Scientist: One glutamine, on a helix of large ribosomal subunit protein uL18, lies against both the heavy and light chains of our antibody Fv.

The target sequence is: MSITTPEQRRLKRRRRVRAKVRGTAERPRISVFRSNRGIAAQLVDDDAGRTLAAVQWTEPELRELKKAEQSTKAGELLAQRAKAAGIERAVFDRGGYQYHGRVKAFADGVREGGIAV

The starting design is: VH: EVQLVQSGAEVKKPGSSVKVSCKASGGSFRDSRISWVRQAPGQGLEWMGAITIYVDKANYAQKFQGRVTITADESTSTAYMELSSLRSEDTAVYYCARGLMTAFYFDYWGQGTLVTVSS VL: NFMLTQPHSVSESPGKTVTISCTRSSGSITLKGVQWYQQRPGSAPTTVIYENSKRASGVPDRFSGSIDSSSNSASLTISGLKTEDEADYYCQSPDGSTKSFIFGGGTKLTVL

What surrounds that glutamine?

Colleague: It is target Q80, numbering each chain sequentially rather than by an antibody scheme. Its helix also presents L77, R81, K83, A84 and A85, beside strands carrying D45, R50, L52 and A53. All the structures and outcomes here are predicted, not measured.

Scientist: Would light K32Q, in CDR-L1, make the binder better?

Colleague: Probably not; it looks worse than the start. The lysine rests against target Q80, while the glutamine variant cannot be placed reliably, so contacts don't explain the decline.

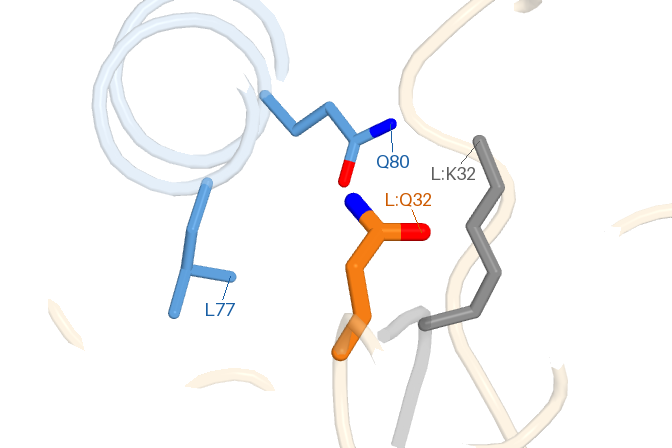
Light K32Q near target L77 and Q80, with the old side chain gray, the new one orange and target residues blue. The close-ups each come from a single predicted structure, whose polar contacts are dashed; the text goes by what most predictions agree on, which may be fewer bonds.

Scientist: What is the expected outcome of heavy Y54F, in CDR-H2?

Colleague: Weaker predicted binding. The tyrosine lies against target A25, D45 and L52 and hydrogen bonds to D45. Phenylalanine lacks the hydroxyl, so losing that bond is a plausible cause, though the variant's pose is uncertain.

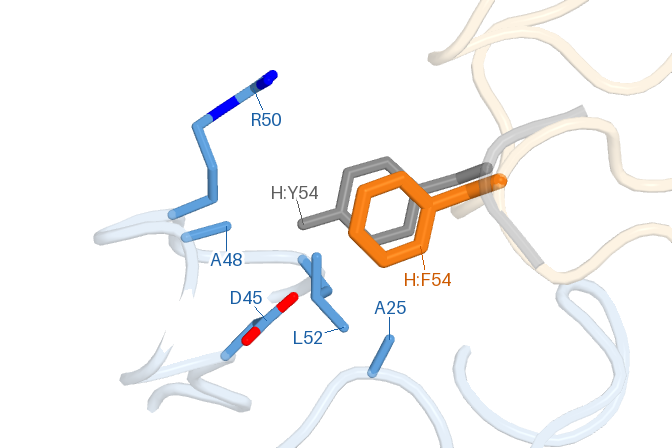
Heavy Y54F, laid onto the earlier design's pose, with target A25, D45, R50 and L52.

Scientist: Should heavy M101Y, in CDR-H3, count as a gain of binding?

Colleague: No, it is predicted to lose binding. The methionine touches target L52, and no dependable pose emerges with tyrosine. A rigid ring may fit less easily than a flexible chain. The start remains the running best.

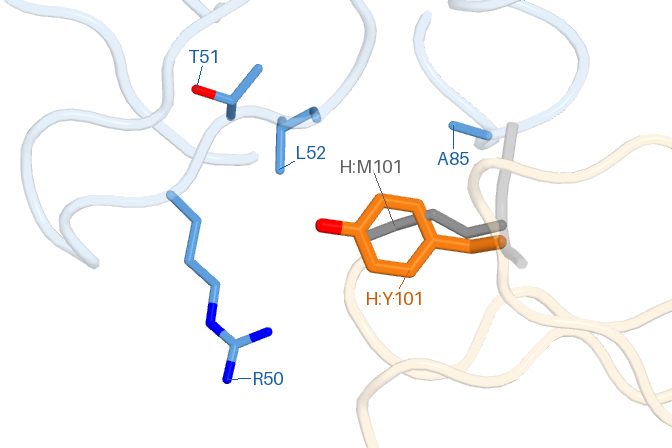
Heavy M101Y beside target R50, L52 and A85.

Scientist: Would light K32T improve the binder?

Colleague: Probably, yes, by a large margin, and it becomes the running best. Threonine keeps the lysine's contact with target Q80. Heavy R33 now leans on target A84 and heavy T52 hydrogen bonds to the target A85 backbone, although heavy T102 leaves target A53. Glutamine also removes the charge yet fares worse, so I infer that threonine's compact shape helps the antibody settle.

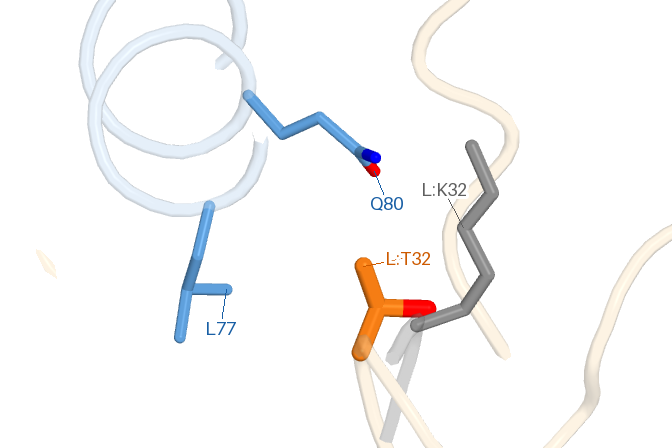
Light K32T beside target L77 and Q80.

Scientist: On that background, what do you expect from light L31R, also in CDR-L1?

Colleague: Much weaker predicted binding. Leucine makes a hydrophobic contact with target L77, and the arginine variant has no trustworthy placement. A long, charged side chain is presumably a poor partner for that leucine.

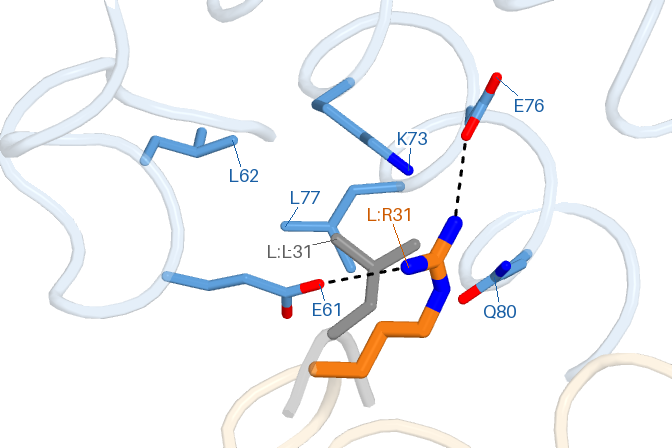
Light L31R with target K73, E76, L77 and Q80.

Scientist: Is light G96A, in CDR-L3, a gain-of-binding variant?

Colleague: No, modelled binding falls sharply. The glycine's backbone hydrogen bond to target K83 survives, and both the alanine and light L31 gain contact with target Q80. However, heavy T52 loses its bond to the target A85 backbone. The added methyl may nudge the antibody, but these changes hardly explain so large a drop.

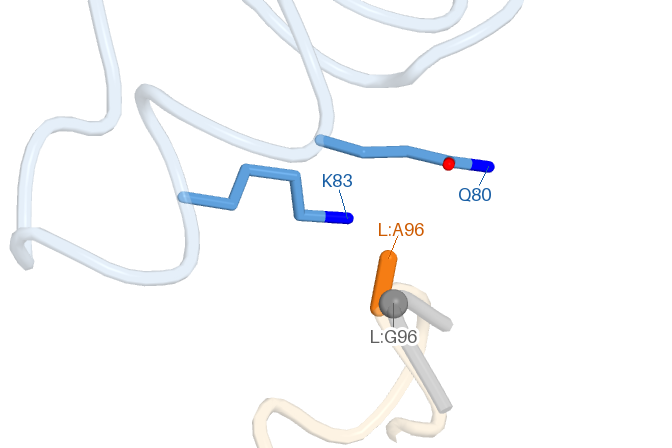
Light G96A beside target Q80 and K83.

Scientist: Would heavy T52V, in CDR-H2, make a better binder?

Colleague: Probably, yes, and it joins light K32T in the running best. Valine stays against target A85 but gives up threonine's hydrogen bond. Heavy M101 gains a backbone-to-backbone bond with A85, and heavy T102 regains target A53, while heavy Y54 loses its packing against target D45. Replacing a hydroxyl with a methyl may free A85 to pair with CDR-H3.

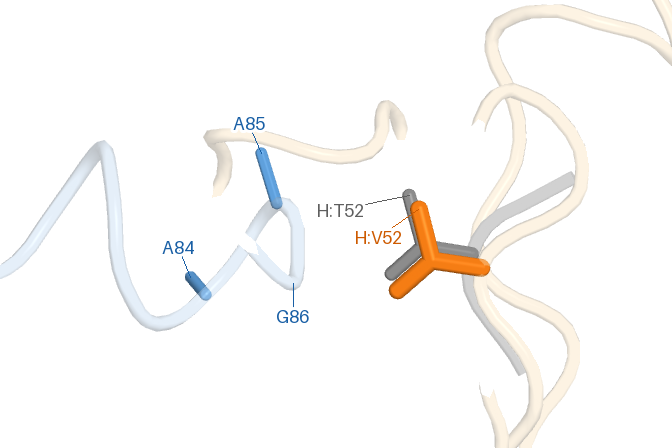
Heavy T52V beside target A84, A85 and G86.

Scientist: What is the expected outcome of light P94F, in CDR-L3?

Colleague: Improved predicted binding, so this substitution is carried forward too. Proline makes no consistent contact, whereas phenylalanine reaches target K83 and A84. Its ring plausibly covers the lysine's hydrocarbon stem and the alanine's methyl. Packing also appears between heavy F104 and target L77, light L31 and target Q80, and light K99 and target K83.

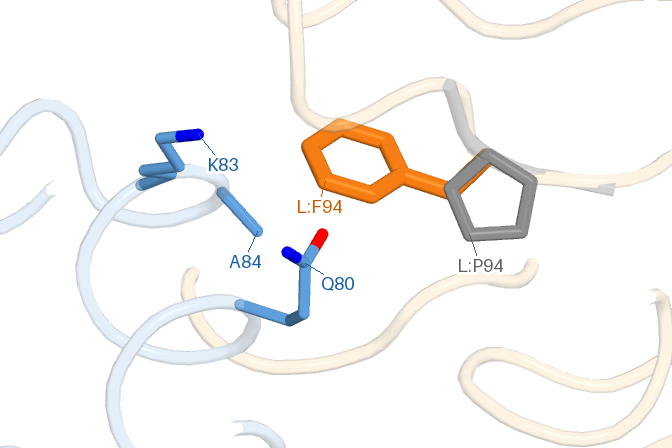
Light P94F with target Q80, K83 and A84.

Scientist: Should heavy F104E, in CDR-H3, be considered a gain?

Colleague: No, it is predicted to lose a great deal of binding. The phenylalanine spans target L77, Q80, R81 and A84. Glutamate only grazes the last three, and light L31 loses target E76. A negative charge near R81 apparently cannot replace the ring's broad nonpolar surface.

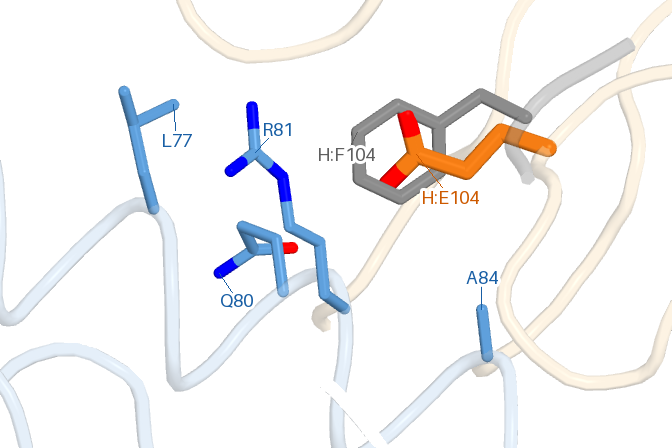
Heavy F104E with target L77, Q80, R81 and A84.

Scientist: Would heavy T102W, in the same loop, improve things?

Colleague: Probably not; it looks about unchanged, so threonine stays. Threonine meets target A53 and R81, while tryptophan keeps only A53. The position seems to tolerate bulk without profiting from it.

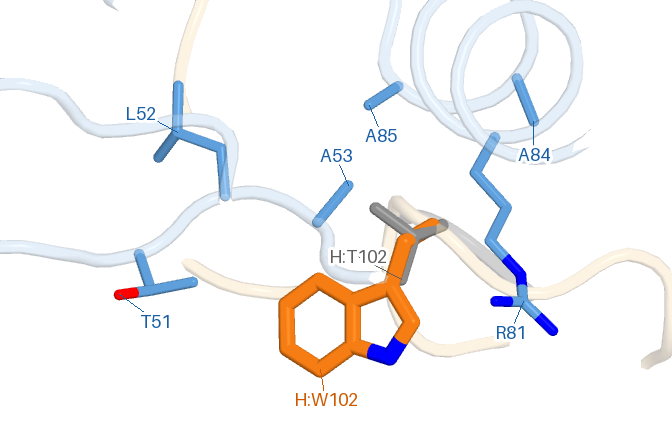
Heavy T102W with target L52, A53, R81 and A85.

Scientist: What should we expect from heavy D31Q, in CDR-H1?

Colleague: Roughly unchanged predicted binding, so aspartate stays. Its salt bridge with target R50 gives way to a hydrogen bond and packing from glutamine. Heavy Y54 regains packing against target D45, while heavy M101 loses target L52. These trades may cancel, and the charge appears dispensable.

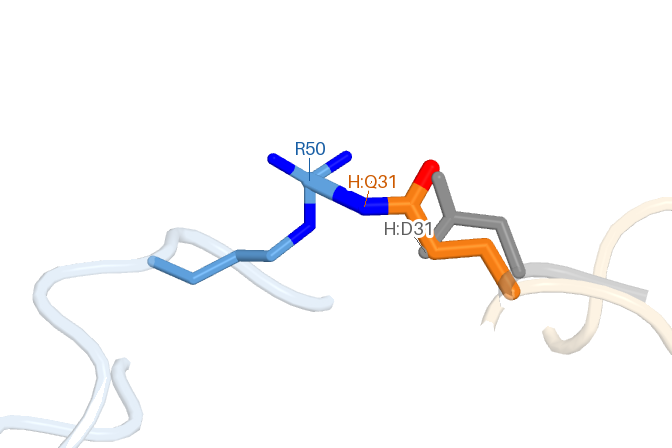
Heavy D31Q beside target R50.

Scientist: Does heavy V55P, in CDR-H2, count as a gain of binding?

Colleague: No, this trial predicts a loss. Valine only brushes target A25, A85 and G86. Proline sits more firmly on A25, and heavy K57 gains packing against G86, but heavy Y54 and M101 both lose target L52. Proline's constrained backbone may shift the loop at the expense of that hydrophobic patch.

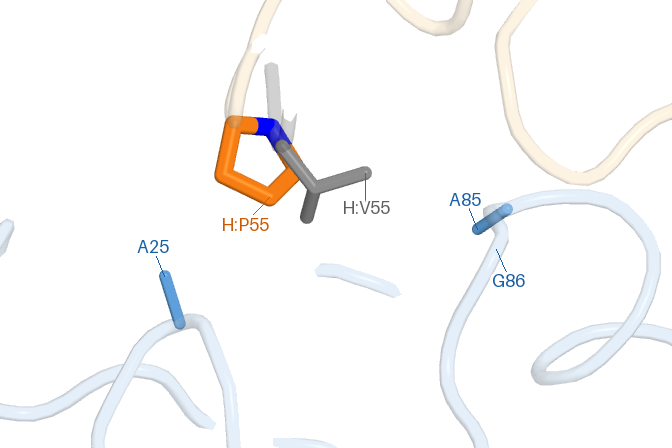
Heavy V55P with target A25, A85 and G86.

Scientist: Would heavy F104K make the binder better?

Colleague: Probably not; it looks far worse. Where the ring covers target L77, Q80, R81 and A84, lysine holds no lasting contact, and the antibody adopts a different pose. Since either charge does badly here, losing the hydrophobic ring is the likely common cause.

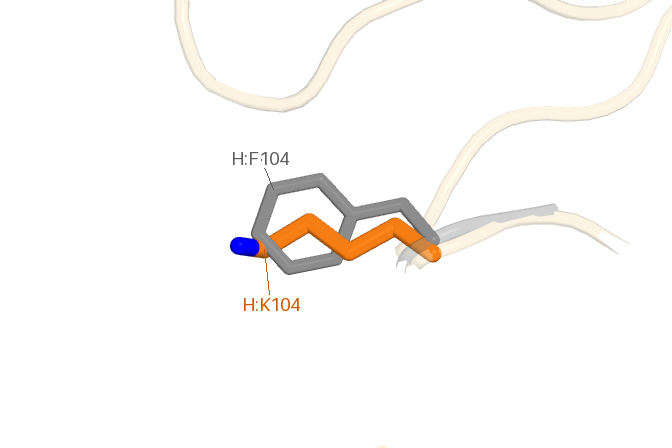
Heavy F104K, with the old binder laid onto the new pose and no target residue close enough to draw.

Scientist: What is the expected outcome of light G96T?

Colleague: Diminished binding in the prediction. Threonine touches target Q80 but lacks glycine's backbone bond to target K83, and light F94 loses K83 as well. Alanine keeps that bond and does worse still, so the bond cannot be the whole story. The loop may need glycine's flexibility or its lack of a side chain.

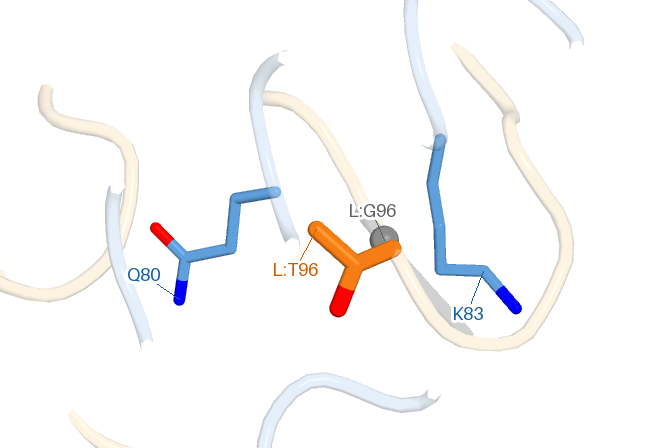
Light G96T beside target Q80 and K83.

Scientist: Which design ranks best overall?

Colleague: The one combining light K32T, heavy T52V and light P94F. It is predicted to bind far better than the start, and its interface is modelled with confidence.

Its sequence is: VH: EVQLVQSGAEVKKPGSSVKVSCKASGGSFRDSRISWVRQAPGQGLEWMGAIVIYVDKANYAQKFQGRVTITADESTSTAYMELSSLRSEDTAVYYCARGLMTAFYFDYWGQGTLVTVSS VL: NFMLTQPHSVSESPGKTVTISCTRSSGSITLTGVQWYQQRPGSAPTTVIYENSKRASGVPDRFSGSIDSSSNSASLTISGLKTEDEADYYCQSFDGSTKSFIFGGGTKLTVL

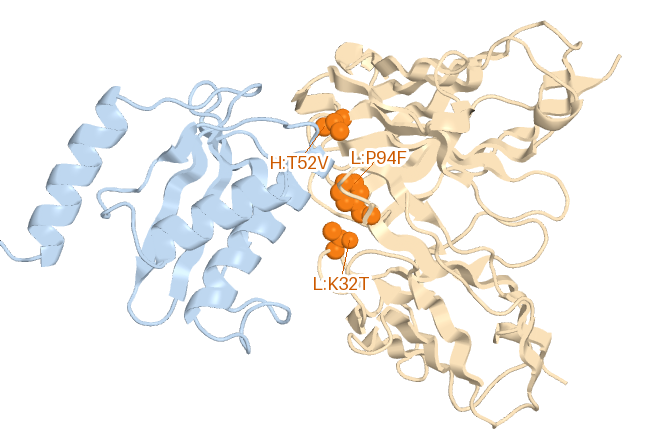
The whole final complex, with the target pale blue, the binder pale orange and side chains that differ from the start as orange spheres.

Scientist: So what does this target want from a binder?

Colleague: The predictions favor hydrophobic cover along the target helix from L77 to A85: phenylalanines at heavy 104 and light 94, leucine at light 31 and valine at heavy 52. Near target Q80 and K83 they prefer compact residues, threonine at light 32 and glycine at light 96. Over target L52 they favor methionine at heavy 101 and tyrosine at heavy 54, which also hydrogen bonds to target D45.

Polar contacts surround this core. Heavy R33 bonds to the target A84 backbone, and heavy K57 and light K99 pair with target E26 and E88 respectively, though no trial tests those three. Target R50 accepts aspartate or glutamine at heavy 31, and heavy 102 tolerates tryptophan.

The predictions argue against charge at heavy 104, arginine at light 31, long side chains at light 32, alanine or threonine at light 96, tyrosine at heavy 101, proline at heavy 55 and removing the hydroxyl of heavy Y54.